Hibernation promoting factor from Verrucomicrobiota poses a mixed chemical problem: at this largely helical site, a binder must cover greasy and aromatic side chains while accommodating acids and lysines right beside them.

Target sequence: MKDRTNDIIISGHNLDLTKALKSMVIEKVSKLFEHENHIIRIRVELSTRQSNHVKEHLAKGLVEIKGKDLVANVSSEDLYKSIDLLETKLDRMLRRRSRLRVLKRKQPHSLDIPAEIPKVQSA

Starting nanobody: QVQLQESGGGLVQAGGSLRLSCAASGSTISGNPVGWYRQAPGKQREFVAISPNGREYYAGSVKGRFTISRDNAKNTVYLQMNSLEPEDTAVYYCNVEEGGEDYWGQGTQVTVSA

Here is the predicted structure of the unmutated complex.
């Protein structure tokens, strides 16, 4: 519905961050905004790491939410697989957070200043 | 330099099927990520499907309906589109990533009528 593309920040390290790659990341993470309306911004960092003779493709996602941020890291043999796995992991974390927030709603407010001043209704 | 030519677009009724082709020349697609992207009027080009090395990844909106494939011997990429919906209407672009660079075709129009 609402285009949140400007709220997605993509960066890369040790890789060429092409327009095609950015488009895939945007498509994958854009639906995450539909699960939670309190998301401020999503940051995706893509990188590669060489260890011995194995090249790992890393994807890190930071979902900035009112209250508490969510962070996920994934790696795999394939950058595109890592992007797909990152979205799946963030999606599960967001859905779990939404369910837990509903279950923990037992006190809609708390009073730090106990006031005995009655509220007068003129109507 | 890689040159890409898409074909197979056209007008089709909702629920129909089309098969897009993308012939590559000037370099091989073997070993390179190949993909399909689309752009509807007034929107940014969006990811549809990619095949980096024989594995396939799809946008959520097309998964189960679209299939990307390649024929390395013919240096050609395909997109089979089934159960087409009016929301699939767009110009479809083939993409090959080589040496850290994007290469794009001119696009082929797909129009899905209700």
């Amino acid at each position: 519905m609402k285009d949140r593309t400007n709220d997605i920040i993509i960066s890369g390290h040790n890789l060429d961050l092409t327009k095609a790659l950015k488009s895939m990341v945007i498509e994958k993470v854009s639906k995450l905004f539909e699960h939670e309306n309190h998301i401020i911004r999503i940051r995706v960092e893509l990188s590669t790491r060489q260890s011995n003779h194995v090249k790992e493709h890393l994807a890190k996602g930071l979902v900035e939410i009112k209250g508490k941020d969510l962070v996920a890291n994934v790696s795999s043999e394939d950058l595109y697989k890592s992007i797909d796995l990152l979205e799946t992991k963030l999606d599960r974390m967001l859905r779990r957070r939404s369910r837990l927030r509903v279950l923990k709603r037992k006190q809609p407010h708390s009073l730090d200043i106990p006031a005995e001043i009655p509220k007068v209704q003129s109507a | 330099q890689v040159q890409l030519q898409e074909s197979g677009g056209g007008l089709v009724q909702a629920g129909g099927s089309l098969r897009l082709s993308c012939a590559a020349s000037g370099s091989t697609i073997s070993g390179n990520p190949v993909g399909w992207y689309r752009q509807a009027p007034g929107k940014q080009r969006e990811f549809v499907a990619i095949s980096p090395n024989g594995r396939e990844y799809y946008a959520g909106s097309v998964k189960g309906r679209f299939t990307i494939s390649r024929d390395n011997a013919k240096n050609t990429v395909y997109l089979q589109m089934n159960s087409l919906e009016p929301e699939d209407t767009a110009v479809y672009y083939c993409n090959v990533e080589e040496g850290g660079e994007d290469y794009w075709g001119q696009g082929t129009q797909v129009t899905v009528s209700a």

All structures and binding effects here are computed rather than measured, and may be mistaken. Numbering runs sequentially along each chain, without an antibody scheme. Each mutant is compared with the parent sequence, the best design so far.

## Isoleucine at 52

The binder's P52, in CDR2, rests against the target's Y80. Is P52->I a help, a hindrance or neither?

A large hindrance, as predicted. No reliable binding arrangement emerges; a branched chain may fit Y80 less well than a ring.

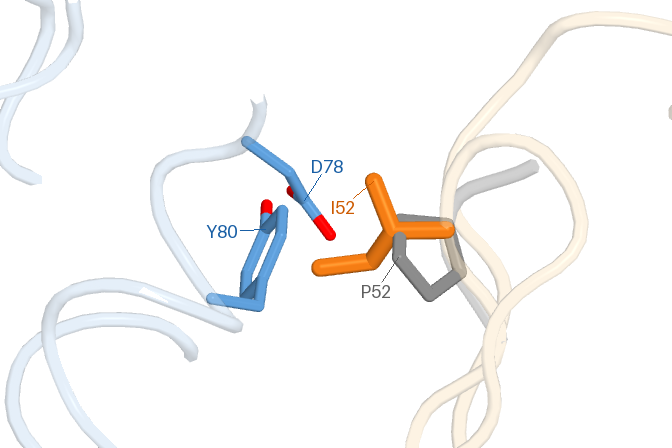
P52->I overlaid on the parent's pose near D78 and Y80, with the old side chain gray, the new orange and target residues blue. Each close-up shows one of several predicted models, with close polar atoms joined by dashes; the text follows the consensus of the predictions, so the two can differ.

## Arginine at 102

CDR3's D102 touches the target's T18 and A20, hydrogen-bonding to T18 and the K19 and A20 backbone. Would D102->R bind less well?

Yes, far less well in the model, which cannot place it confidently. A long, positive side chain probably suits this backbone-lined spot poorly.

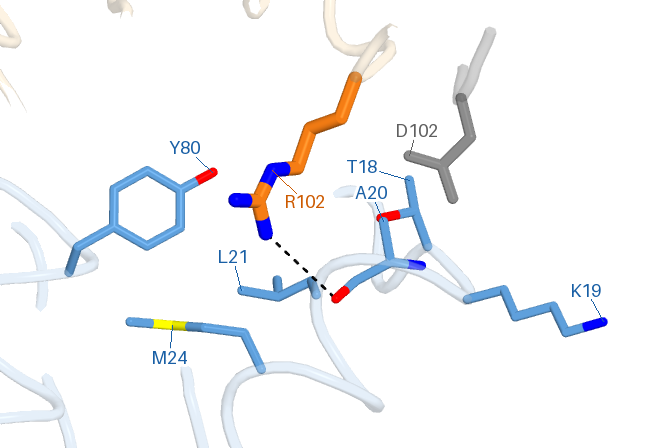
D102->R with the target's T18, K19 and A20.

## Glutamine at 59

CDR2's A59 lies against the target's E27. Should A59->Q be avoided?

Yes, predicted binding drops sharply, leaving the pose uncertain. There may be room for little more than a methyl group.

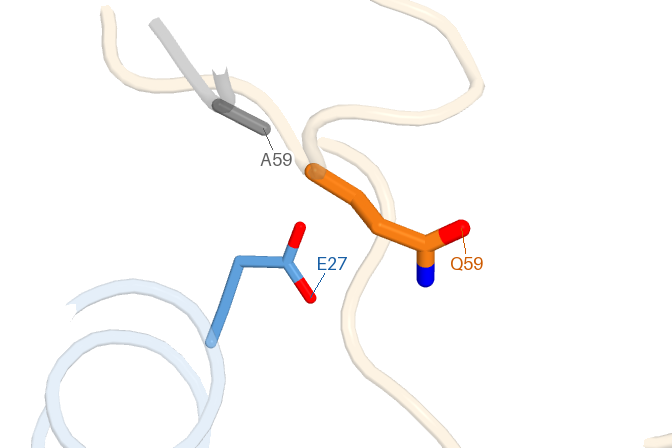
A59->Q beside the target's E27.

## Threonine at 52, tryptophan at 57

In CDR2, P52 touches the target's Y80, while Y57 contacts Y80, K81 and D84 and hydrogen-bonds to D78. Which binds more strongly, the parent or P52->T with Y57->W?

The parent, by a wide computed margin. The mutant finds no dependable pose, and either altered contact with Y80 could be responsible.

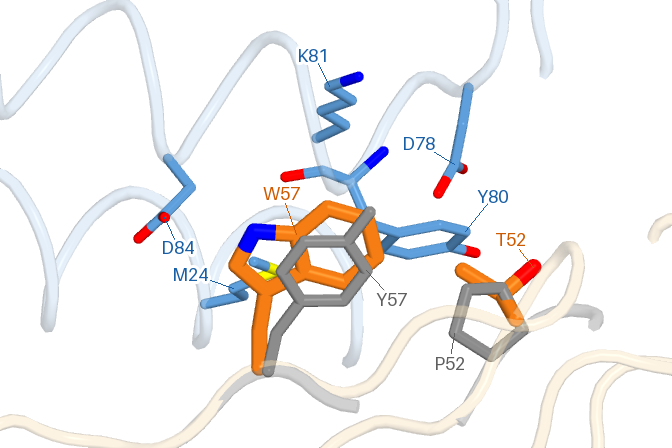
P52->T and Y57->W overlaid near the target's D78, Y80, K81 and D84.

## Glycine at 30

CDR1's S30 has no lasting target contact. What is your verdict on S30->G?

Predicted binding hardly changes, so the parent stays. Glycine also makes no steady contact, and a new one between the binder's I50 and the target's M24 brings no evident gain.

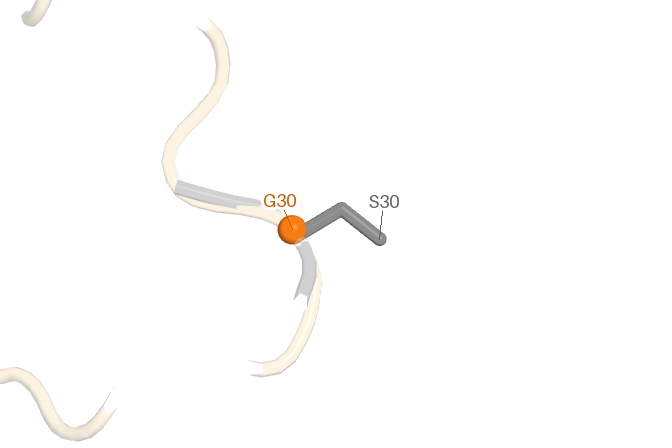
S30->G, with no target residue close enough to draw.

## Alanine at 55, glutamine at 100

CDR2's R55 forms a salt bridge with the target's E77, and CDR3's G100 grazes D16 and T18. Would R55->A with G100->Q weaken binding?

Yes, severely, according to the prediction, which settles on no clear pose. Losing the bridge or crowding CDR3 could be the cause; this pair cannot distinguish them.

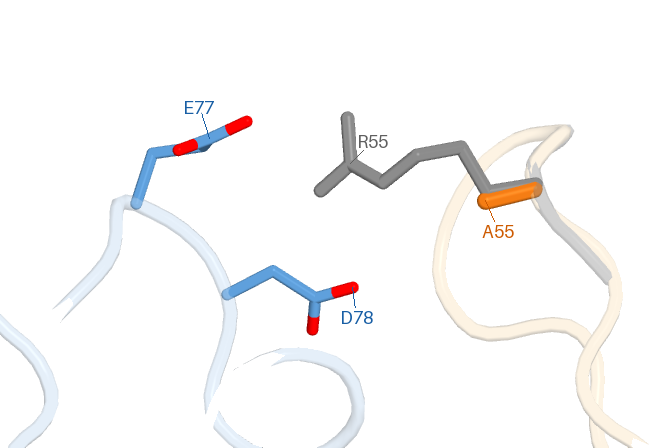
R55->A overlaid near the target's E77 and D78.

## Histidine at 52

The binder's P52 still leans on the target's Y80. Is P52->H one to avoid?

No, it boosts predicted binding and enters the parent sequence. Histidine keeps the Y80 contact and adds a hydrogen bond to D78. A polar ring probably suits this pairing of an aromatic residue and an acid.

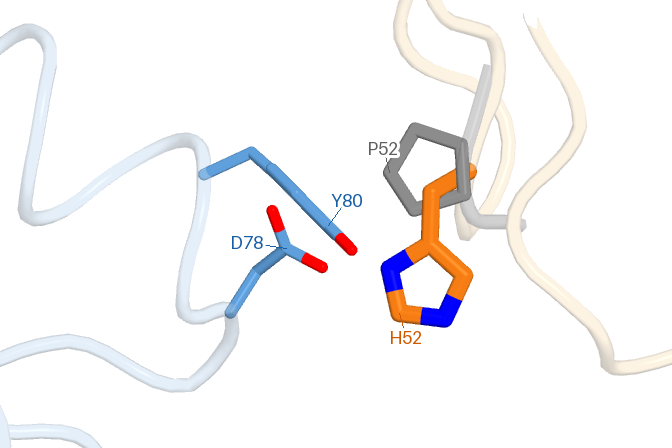
P52->H with the target's D78 and Y80.

## Serine at 100, asparagine at 102

In CDR3, G100 brushes the target's D16 and T18, while D102 hydrogen-bonds along T18, K19 and A20. How does G100->S with D102->N rank against the parent?

The parent is predicted to be much stronger. The mutant's placement is unreliable, and the added side chain cannot be separated from the lost charge.

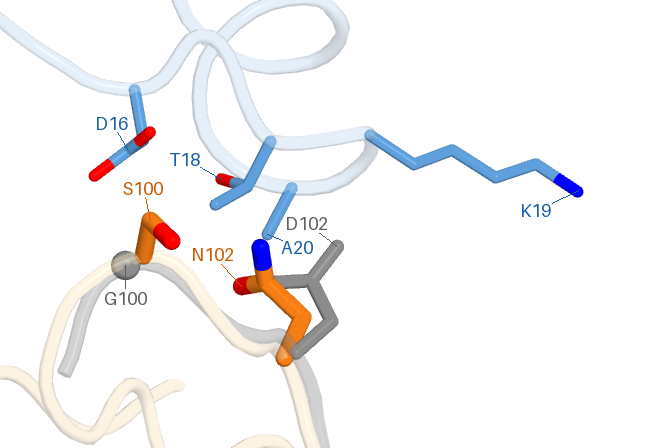
G100->S and D102->N overlaid near the target's D16, T18, K19 and A20.

## Aspartate at 98

CDR3's E98 makes no consistent target contact. Does E98->D help, hinder or do neither?

It hinders greatly in the model, and no trustworthy pose remains. The contacts do not explain this.

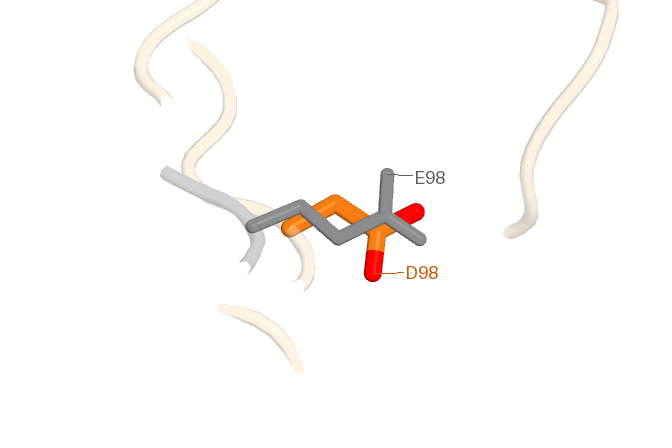
E98->D overlaid, with no target residue close enough to draw.

## Isoleucine at 59, histidine at 101

The binder's A59 meets the target's E27, and CDR3's E101 only skims T18. Would A59->I with E101->H bind less well?

Yes, far less well, with the predicted pose in doubt. Crowding at 59 would agree with the glutamine result, but neither mutation is isolated.

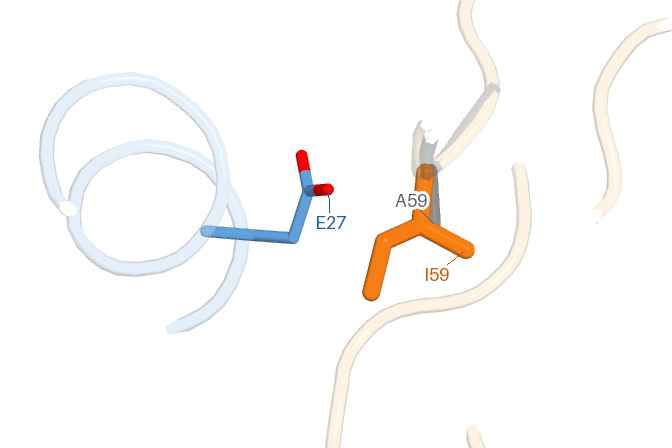
A59->I overlaid beside the target's E27.

## Serine at 52

The binder's H52 hydrogen-bonds to the target's D78 and touches Y80. Should H52->S be avoided?

Yes, computed binding falls steeply and the docking becomes uncertain. Serine can hydrogen-bond, but probably lacks the reach and the ring that suit this spot.

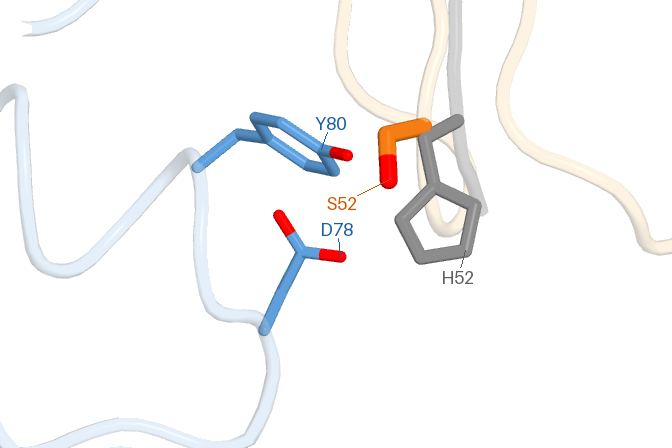
H52->S overlaid near the target's D78 and Y80.

## Alanine at 100

The binder's G100 makes only glancing contact with the target's D16 and T18. Which binds more strongly, G100->A or the parent?

The parent, by far, in a prediction that cannot position the mutant. CDR3 may need glycine's backbone freedom or tiny size, which could also explain both earlier pairs involving G100.

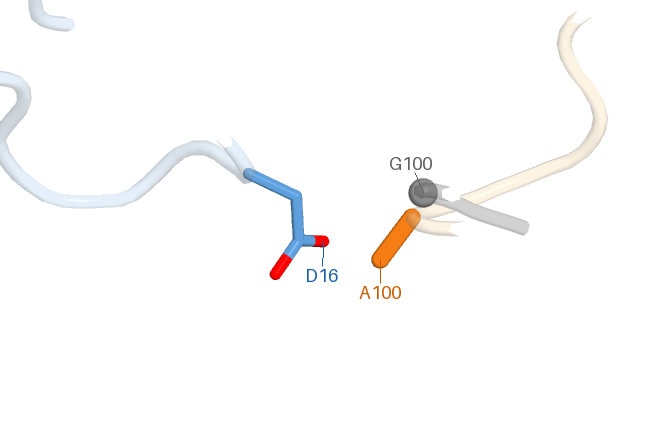
G100->A overlaid near the target's D16.

## Valine at 57

The binder's Y57 now spans the target's M24, Y80, K81 and D84, hydrogen-bonding to D78 and the K81 backbone. How would you judge Y57->V?

It is a major predicted hindrance, yielding no convincing complex. Valine is probably too short to cover this patch, and it has no hydroxyl.

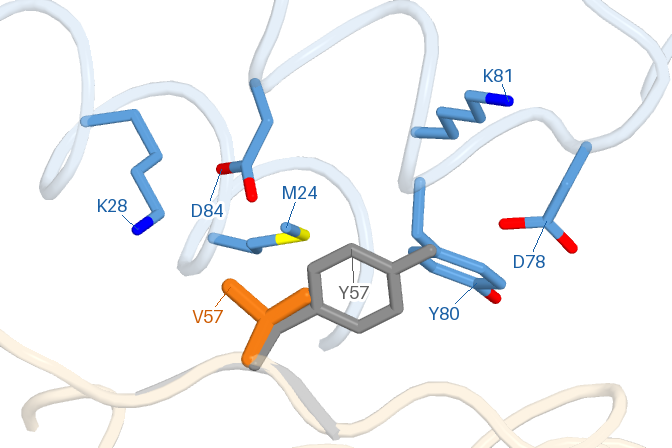
Y57->V overlaid near the target's M24, D78, Y80, K81 and D84.

## Phenylalanine at 33

CDR1's P33 sits against the target's Y80. Would P33->F be the weaker binder?

Yes, much weaker as modelled, with no settled pose. Phenylalanine may crowd Y80, or the loop may rely on proline's rigidity.

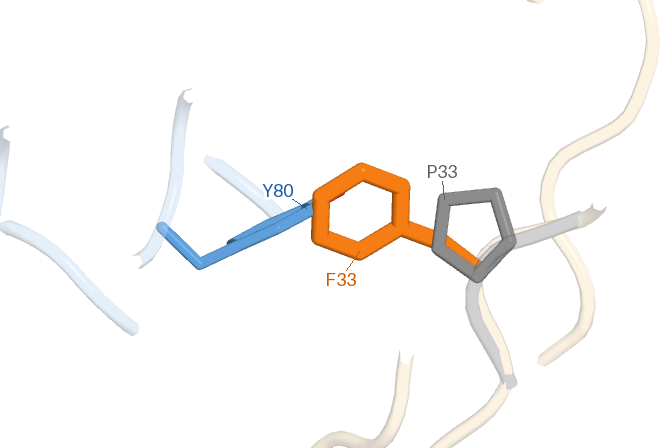
P33->F overlaid beside the target's Y80.

## Glutamine at 55

In the current parent, R55 lies near the target's positive K81 and no longer bridges to E77. Should R55->Q be avoided?

No, predicted binding improves, and this mutant becomes the parent. Glutamine makes no steady target contact, while the binder's I50 gains one with M24. Relief of charge repulsion is the likely benefit.

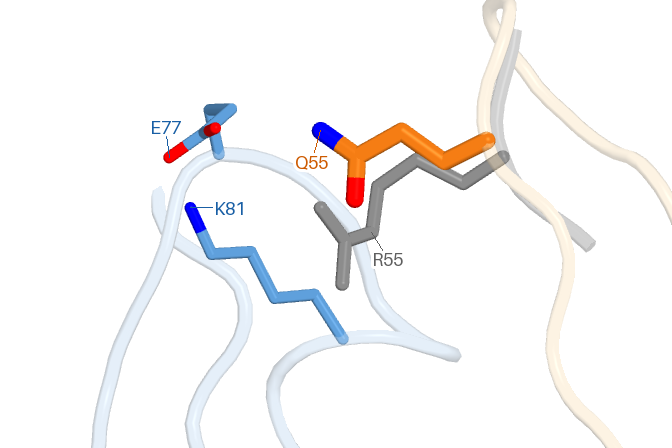
R55->Q with the target's E77 and K81.

## Arginine at 57

The binder's Y57 covers the target's M24, Y80, K81 and D84 and hydrogen-bonds to D78. Does Y57->R or the parent bind more strongly?

The parent is predicted to be far stronger, and the mutant's pose is doubtful. Despite the nearby acids, arginine probably cannot replace tyrosine's ring, and K81 may repel it.

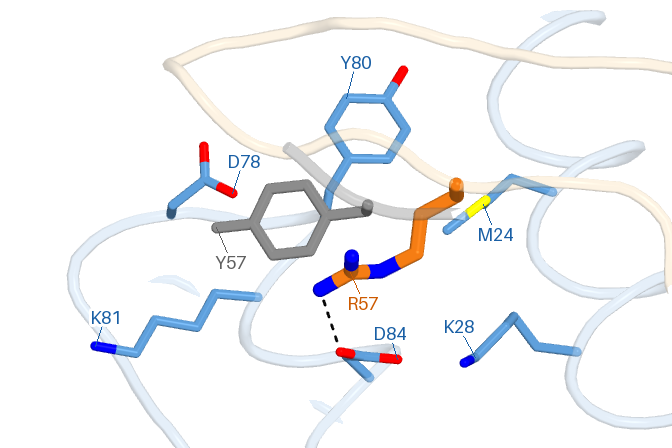
Y57->R with the target's M24, D78, Y80, K81 and D84.

## Glycine at 102

The binder's D102 retains its hydrogen bonds along the target's T18, K19 and A20. Is D102->G a help, a hindrance or neither?

Neither, really, in the prediction, so the parent stays. Glycine only brushes T18, and the binder's E97 loses its hydrogen bond to Y80. Aspartate's bonds thus seem dispensable, suggesting that arginine suffered from its own bulk or charge.

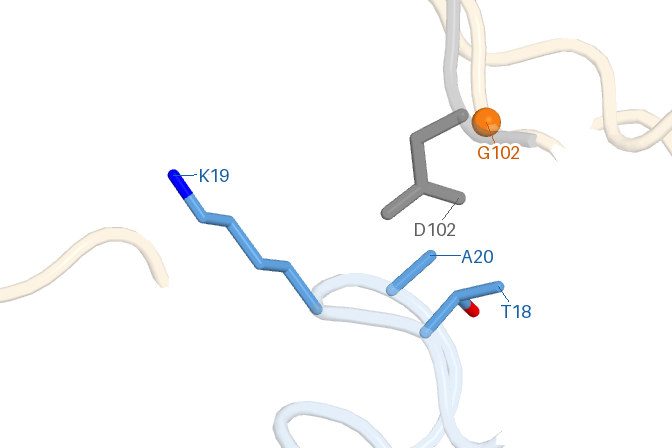
D102->G with the target's T18, K19 and A20.

## Leucine at 32, arginine at 101

Neither CDR1's N32 nor CDR3's E101 holds a steady target contact in this parent. Would N32->L with E101->R bind less well?

No, it is predicted to bind better, and both mutations are kept. L32 makes no lasting contact and R101 just grazes the target's T18, so contacts neither explain the gain nor show which mutation supplies it.

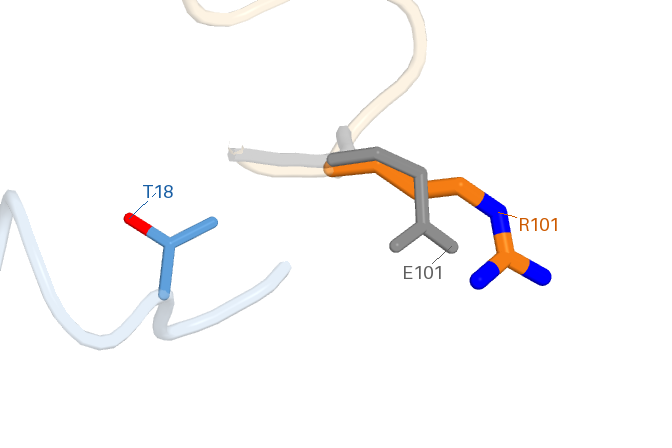
E101->R near the target's T18.

## What this target wants

The best design carries N32->L, P52->H, R55->Q and E101->R. It has a confidently modelled interface and is predicted to bind far better than the start.

Final nanobody: QVQLQESGGGLVQAGGSLRLSCAASGSTISGLPVGWYRQAPGKQREFVAISHNGQEYYAGSVKGRFTISRDNAKNTVYLQMNSLEPEDTAVYYCNVEEGGRDYWGQGTQVTVSA

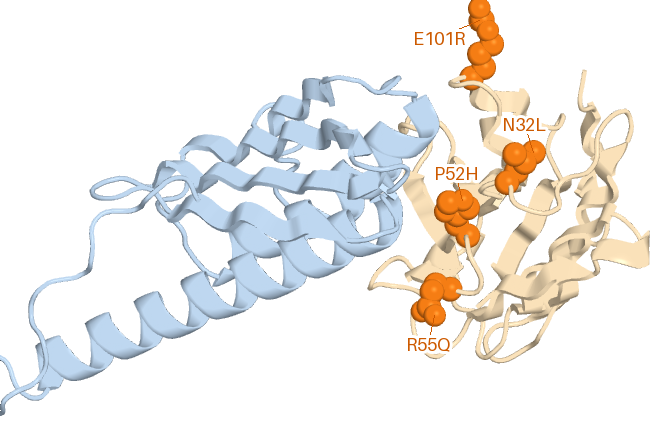
The final complex, with the target pale blue, the binder pale orange and changed side chains as orange spheres.

The predictions favor surrounding the target's Y80 with the binder's P33, I50, H52 and Y57, with H52 and N53 hydrogen-bonding to D78, and E97 to T18 and Y80. Along the target's A20 to K28 stretch, the binder's Y37, F47 and W104 supply aromatic contacts, while R45, F47, Y58 and G60 hydrogen-bond through their backbones. Most of these positions remain untested by mutation.

Among those tested, the predictions favor proline at 33, a polar ring at 52, neutral glutamine at 55, tyrosine at 57, small alanine at 59, glutamate at 98 and glycine at 100. Position 102 accepts aspartate or glycine. They disfavor arginine at 57 or 102, added bulk at 33, 59 or 100, and isoleucine or serine at 52.